# Nanobody replacements against a bacterial DUF433 domain-containing protein

Target, a DUF433 domain-containing protein: MTAYSNIIKINPNKRFGKPCIRETRITVYDVLKYLASGMQIEQIIDDFPELTKEDISACLAFAADREHKLQYA

Starting nanobody, numbered sequentially along the chain: QVQLQESGGGLVQAGGSLRLSCAASGQLFNVLSMGWFRQAPGKEREFVALIELIQGSTYYADSVQGRFTISRDNAETTVYLQMNSLKPEDTAVYYCAASLRARKRSESAYPYWGQGTQVTVSS

Computed backbone of the complex, before any changes:
């Protein structure tokens, strides 16, 4: 699943260079925070209709890849 | 448990301005948006404005767009509603509300409410 590279974009002029979804201003962090606060994926999409289920999965894949790359213990 | 306390209501002449405040306290870590609703006598409570607390984006009912501004104090969980160019039609009890959803205009998405503050706009 390398699909997140087509979805998660970094633009230094947007949200201080934080990873954002496609052309939106919604960051990977935003999505992770919504999930952590207890929102279901369907609720996130209802609140943010510019997002799809694939976009949410891309955020999780991005975070998982980042966590994997940081493991040394 | 989230507690909300409004202040700043009162009597003002048409064309005037008021600033409402809503102080939030309690378990706020899962609150994702705060907003203002209003209820005129004999009418249903209606959406006025909301602010998303993570992104900071703001949204307004068409009837107040361009006249009202919702904002917040980032150091404290206080939300403000600046009301300019007030009209007699803006007369209502104004309620602060808080939601565990990020971008909802329906009052059913807001489990936490303040007591309300009266705003009266005279001709």
């Amino acid at each position: 699943m390398t699909a997140y590279s087509n979805i998660i974009k970094i633009n230094p002029n947007k949200r201080f260079g934080k990873p954002c979804i496609r052309e939106t201003r919604i960051t990977v962090y935003d999505v992770l925070k919504y999930l952590a606060s207890g929102m279901q994926i369907e609720q996130i999409i209802d609140d943010f209709p510019e997002l799809t289920k694939e976009d949410i999965s891309a955020c999780l894949a991005f975070a998982a890849d980042r966590e994997h790359k940081l493991q040394y213990a | 448990q989230v507690q909300l306390q409004e202040s700043g209501g009162g009597l003002v002449q048409a064309g005037g301005s008021l600033r409402l405040s809503c102080a939030a306290s309690g378990q706020l870590f899962n609150v994702l948006s705060m907003g203002w609703f209003r209820q005129a006598p004999g009418k249903e409570r209606e959406f006025v404005a909301l602010i998303e607390l993570i992104q900071g984006s703001t949204y307004y009912a068409d009837s107040v767009q361009g006249r009202f501004t919702i904002s917040r104090d980032n150091a404290e969980t206080t939300v403000y509603l600046q009301m300019n160019s007030l009209k007699p039609e803006d007369t209502a009890v104004y309620y602060c509300a808080a939601s565990l959803r990020a971008r909802k205009r329906s009052e059913s998405a807001y489990p936490y409410w303040g007591q309300g503050t009266q705003v009266t706009v005279s001709s």

Nothing here is measured: every structure is predicted, and every effect on binding is judged from how the modelled interface scores.

## 1. Q55R and S57R

This candidate places two arginines in the binder's CDR2. The starting design, our first incumbent, has no reliable pose, so Q55 and S57 have no assignable partners. Is the candidate predicted to bind more strongly or more weakly?

Result: More weakly, by prediction. Its pose is also uncertain, so contacts cannot explain the decline, and neither replacement can be singled out.

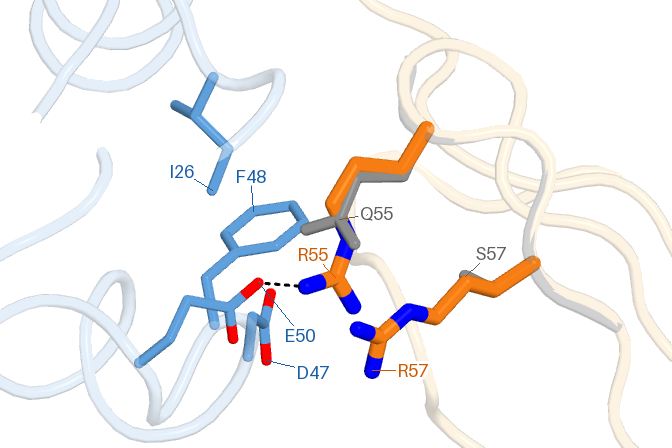
Q55R and S57R near target I26, D47, F48 and E50, with the old binder laid onto the new pose, old side chains gray, new ones orange and target residues blue. Here and below, any dashes link polar atoms that lie close in one sampled model; a bond that most other predictions lack is treated as absent in the text.

## 2. I54Y

Binder I54, in CDR2, has no established contacts. If you try an aromatic tyrosine here, what do you anticipate for binding?

Result: Essentially no predicted change. The larger side chain leaves the pose unsettled, and the incumbent stays.

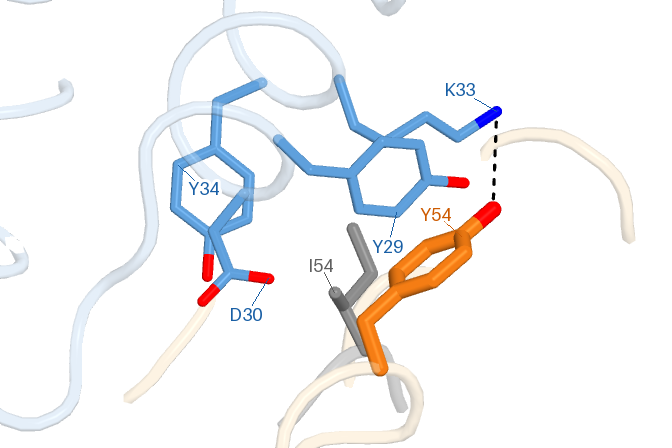
I54Y with target Y29, D30, K33 and Y34.

## 3. R101S

The binder's R101 lies in CDR3, its partners unknown. Is a candidate with a small, neutral serine here predicted to be the better binder?

Result: No, it is predicted to be worse. Both reach and positive charge are lost, but without a dependable pose neither loss can be tied to a contact.

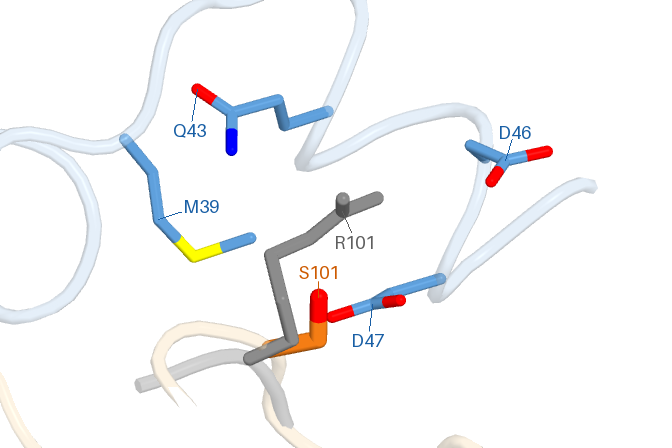
R101S with target M39, Q43, D46 and D47.

## 4. R101N

Asparagine offers a neutral, hydrogen-bonding amide in place of the same unplaced binder arginine. Could it weaken the interaction?

Result: Yes, the prediction is weaker binding. The pose remains unresolved, and a polar group alone appears not to substitute for arginine.

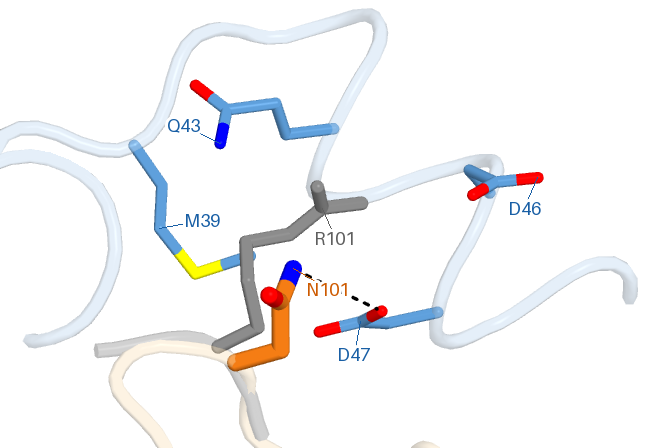
R101N with target M39, Q43, D46 and D47.

## 5. R101K

Lysine keeps the charge and much of the length of binder R101. How does this candidate compare with the incumbent?

Result: It is predicted to underperform, again without a trustworthy pose. Charge alone seems insufficient; arginine's broad guanidinium group, which donates hydrogen bonds in several directions, may matter.

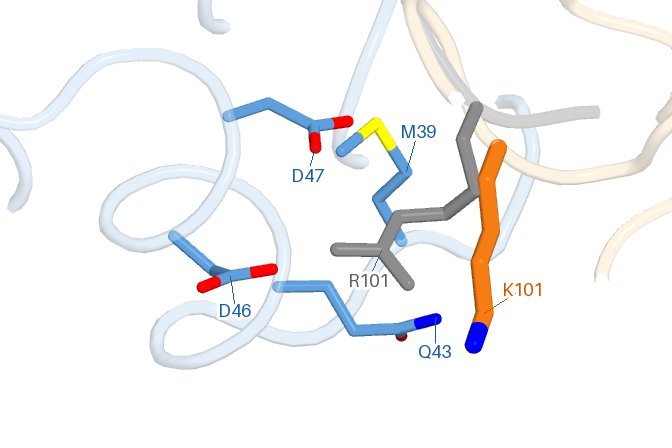
R101K with target M39, Q43, D46 and D47.

## 6. R101H

Histidine puts a compact, mostly uncharged ring at binder position 101. Which describes this candidate better, a stronger binder or a weaker one?

Result: A weaker one, in the model. No contacts can be assigned, but serine, asparagine, lysine and histidine all fall short, suggesting a preference for arginine itself.

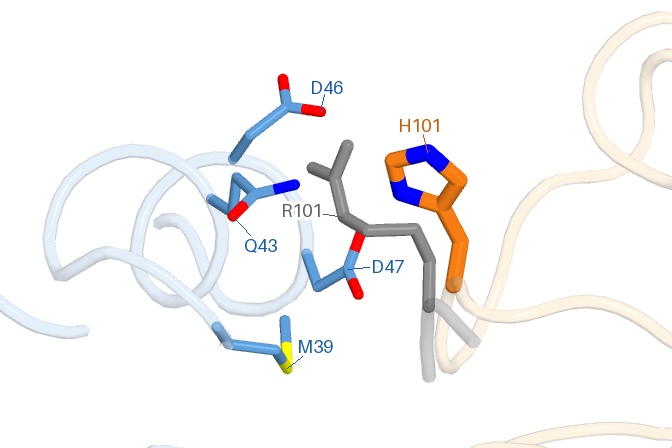
R101H with target M39, Q43, D46 and D47.

## 7. A102W

Binder A102, in CDR3, has no known partner yet. What do you expect from exchanging its methyl group for tryptophan's large ring system?

Result: A predicted decline. Crowding is plausible, though the pose is too uncertain to show it.

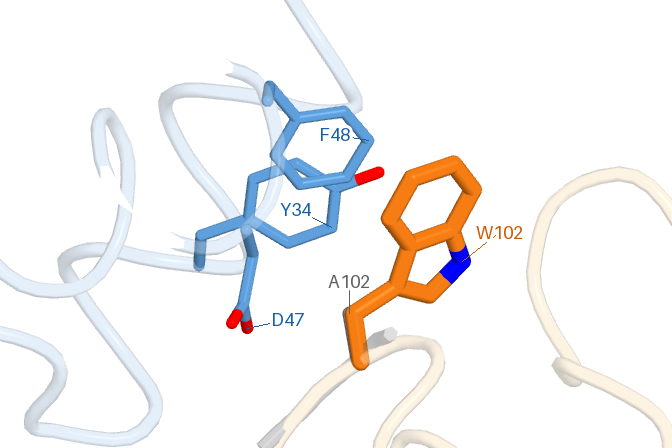
A102W with target Y34, D47 and F48.

## 8. L100K

This replacement turns a hydrophobic CDR3 residue, also without assigned contacts, into a charged one. Is the candidate predicted to bind better?

Result: No, it is predicted to be comparable. The extra charge yields no reliable pose, and the incumbent remains.

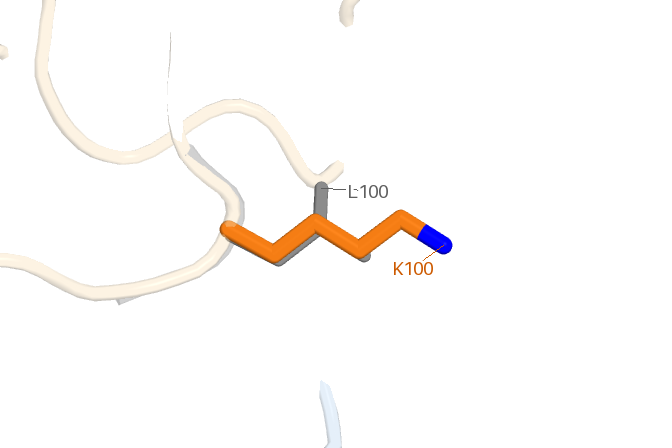
L100K, with no target residue close enough to be drawn.

## 9. R101K and R103N

Two CDR3 arginines, neither reliably placed against the target, become lysine and asparagine. Could this weaken binding?

Result: Yes, weaker binding is predicted, with the pose still in doubt. R101K is unfavorable by itself, so the pair says little about R103N.

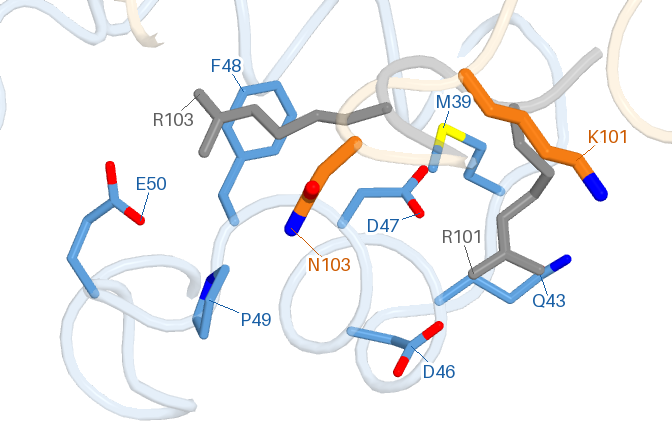
R101K and R103N with target M39, Q43, D46, D47, F48, P49 and E50.

## 10. K104N

Binder K104, another CDR3 residue with no established partner, gives up its charge. How does the candidate measure up?

Result: It is expected to match the incumbent, which stays. With neither design reliably docked, this reveals little about what lysine could do in a settled interface.

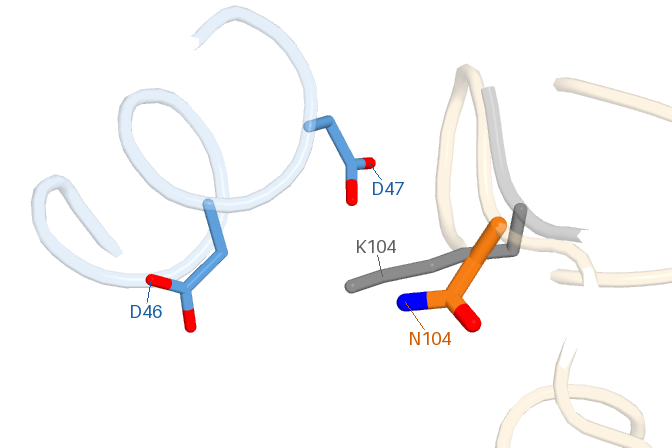
K104N with target D46 and D47.

## 11. E52D

Binder E52, in CDR2, has no assignable contacts. Aspartate keeps its negative charge on a side chain one carbon shorter. Stronger binder or weaker?

Result: Far stronger, by prediction, and the candidate becomes the incumbent. A credible pose emerges, with binder D52 hydrogen bonding to Y34 on a target helix. The shorter, less flexible side chain probably holds its carboxylate at a better distance from the tyrosine. Since the charge is unchanged, geometry is the likely cause.

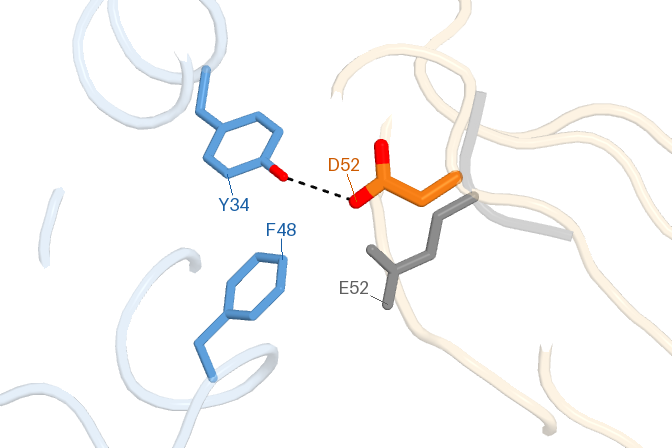
E52D with target Y34 and F48.

## 12. L32F

In the new incumbent, CDR1 residue L32 rests against target Y34, S37 and M39. What do you anticipate if it becomes phenylalanine?

Result: A predicted decline. F32 keeps those partners and adds target K33, which binder F29 now touches too. However, binder D52 and Q55 lose their hydrogen bonds to target Y34, and Q55 no longer lies against target D30. The ring probably shifts the binder, buying contact in CDR1 at the expense of polar pairings in CDR2.

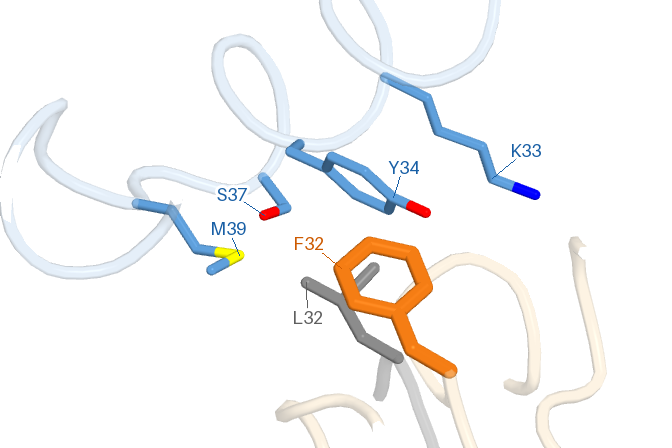
L32F with target K33, Y34, S37 and M39.

## 13. N30S

Binder N30, in CDR1, only grazes target S37. Is a serine here predicted to make a better binder?

Result: No, the two are predicted to be comparable. S30 gains a hydrogen bond to the backbone of target S37, but such a bond may do little more than replace one to water. The incumbent keeps N30.

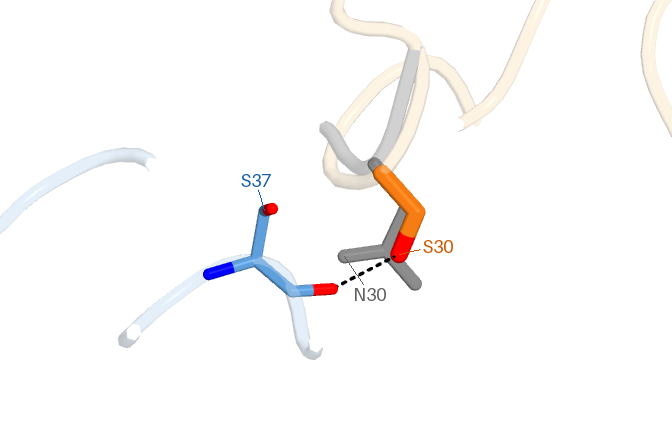
N30S with target S37.

## 14. L100I

Binder L100 makes only glancing contact with target M39. Could its isomer, isoleucine, weaken the interaction?

Result: Unlikely; predicted binding stays similar. I100 just brushes M39 as well, so the position appears too peripheral for branching to matter. L100 is retained.

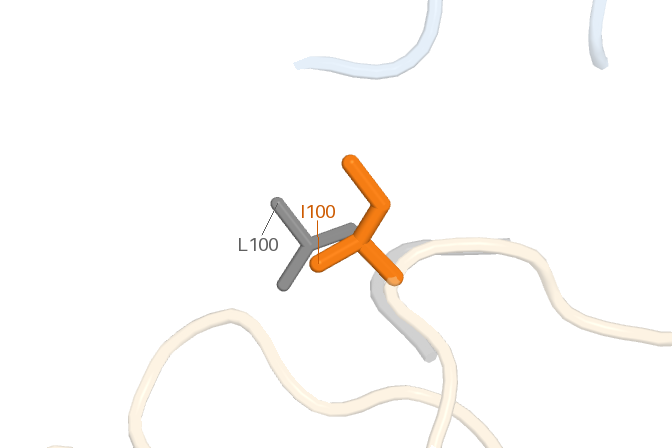
L100I, with no target residue near enough to appear.

## 15. F29S and I54V

Binder F29, in CDR1, has no persistent target contact, while I54 lies against target D30, K33 and Y34. How does shrinking both compare with the incumbent?

Result: The candidate is predicted to outperform it, and both replacements are carried forward. S29 has no lasting contact either, and V54 keeps the same partners, so the contacts do not explain the gain. Valine may sit more snugly against the helix, or serine may alter the shape of CDR1, but the two effects cannot be separated.

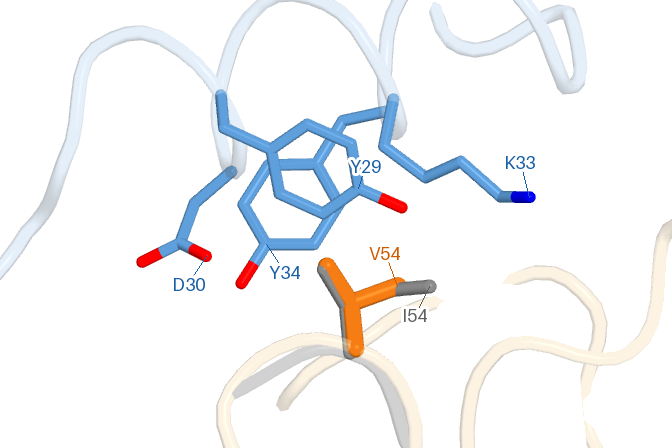
I54V with target Y29, D30, K33 and Y34.

## 16. L100F and A102Y

Binder L100 skims target M39. A102 nestles against target Y34 and F48, and its backbone hydrogen bonds to target D47. With aromatic rings at both positions, is the binder stronger or weaker?

Result: Far weaker, according to the prediction, and the pose is no longer reliable. Tyrosine may not fit where alanine approaches the target so closely, which would agree with the decline for A102W. L100F is not tested alone, however, and could share the blame.

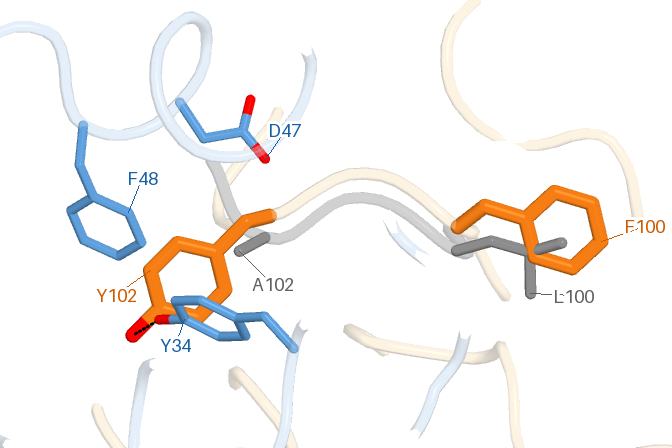
A102Y and L100F with target Y34, D47 and F48.

## 17. L32V

In the current incumbent, binder L32 contacts target S37 and M39. What do you expect from the shorter valine?

Result: A predicted improvement, making this the new incumbent. V32 sits against target Y34 and M39. Elsewhere, binder A102 loses touch with target Y34, and binder R103 stops packing against target D47. With valine ahead of leucine and phenylalanine behind it, a compact hydrophobic group probably lets the binder seat better, even though some contacts disappear.

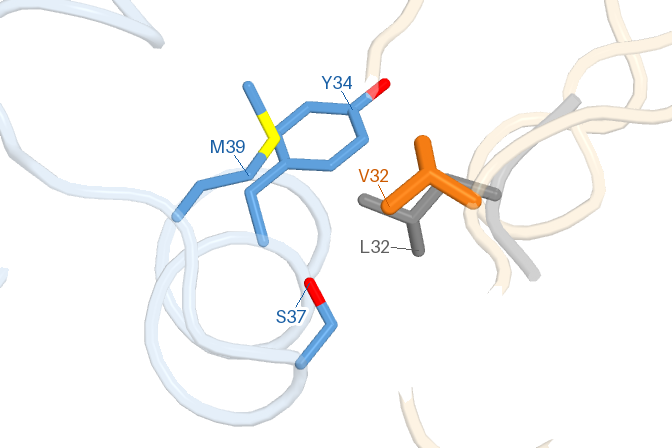
L32V with target Y34, S37 and M39.

## 18. V54H and L100V

Binder V54 lies against target D30, K33 and Y34, while L100 is at the fringe of target M39. Is the candidate with histidine and valine, respectively, predicted to bind better?

Result: No, it is predicted to be far worse. H54 keeps K33 and Y34 and hydrogen bonds to target S37, but loses D30. V100 remains marginal. The altered contacts make histidine the likelier cause, though it is not isolated. Nor is ring size a proven explanation, since I54Y makes little difference in the poorly docked starting design.

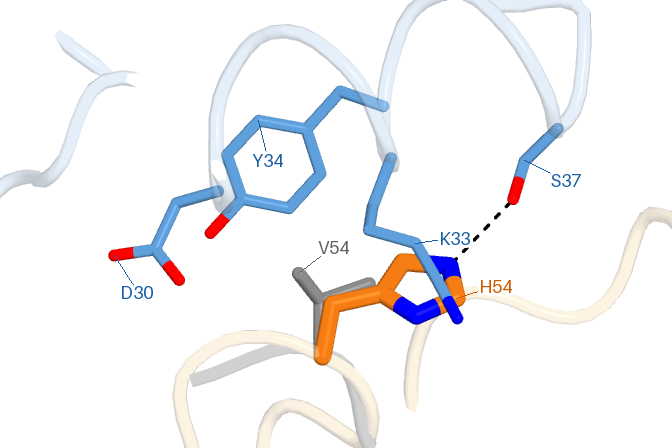
V54H with target D30, K33, Y34 and S37.

## 19. D52S and K104G

Binder D52 both touches and hydrogen bonds to target Y34, and binder K104 forms salt bridges with target D46 and D47. Could serine at 52 and glycine at 104 weaken the interaction?

Result: Yes, predicted binding is far weaker, and no dependable pose remains. Serine lacks the carboxylate that meets Y34, and glycine removes the salt-bridging side chain while making CDR3 more flexible. The sensitivity seen with E52D suggests that position 52 contributes, but the two losses cannot be apportioned.

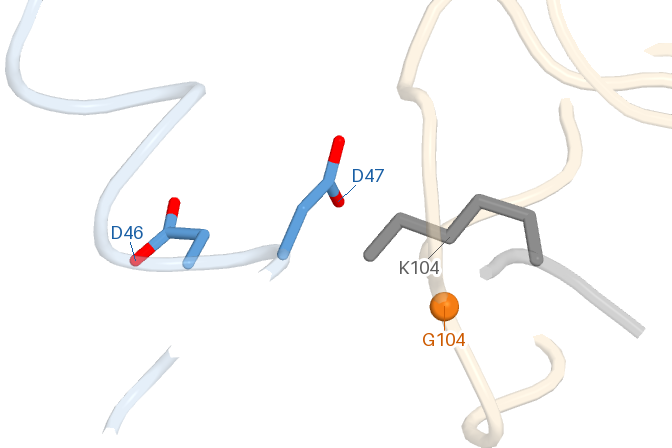
K104G with target D46 and D47.

## The final design and what the target favors

The best design is candidate 17, carrying F29S, L32V, E52D and I54V: QVQLQESGGGLVQAGGSLRLSCAASGQLSNVVSMGWFRQAPGKEREFVALIDLVQGSTYYADSVQGRFTISRDNAETTVYLQMNSLKPEDTAVYYCAASLRARKRSESAYPYWGQGTQVTVSS

It is predicted to bind far better than the starting nanobody, with moderate confidence in the modelled interface.

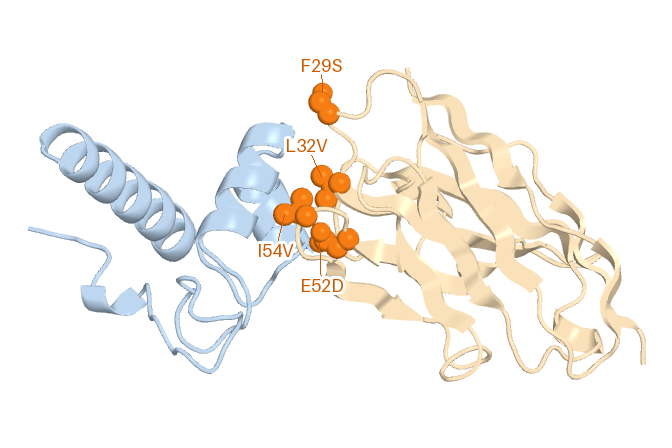
The whole final complex, with the target pale blue, the binder pale orange and side chains that differ from the start as orange spheres.

Around target Y34, the predictions favor short, closely fitted side chains. Binder position 52 prefers aspartate, whose hydrogen bond to Y34 accompanies the largest gain. Valine at 32 covers target Y34 and M39, and valine at 54 lies against target D30, K33 and Y34. Beside it, binder Q55 touches and hydrogen bonds to target D30.

At the target's acidic patch, the predictions favor a positively charged CDR3. Binder R101 forms salt bridges with target D46 and D47 and rests against Q43 and D47; every substitute tried in the starting design fares worse. Binder K104 pairs with the same aspartates, and binder R103 pairs with target E50 while lying against F48, although their individual contributions are not established. Between the arginines, a small A102 touches target F48 and hydrogen bonds through its backbone to D47.

The predictions argue against aromatic bulk at binder positions 32 and 102, replacing R101, and changing the length or charge of D52. The paired replacements Q55R with S57R, V54H with L100V, and D52S with K104G are also disfavored, while single replacements at 30 and 100 offer little. Added contacts alone are a poor guide here: the modelled gains all come with smaller side chains.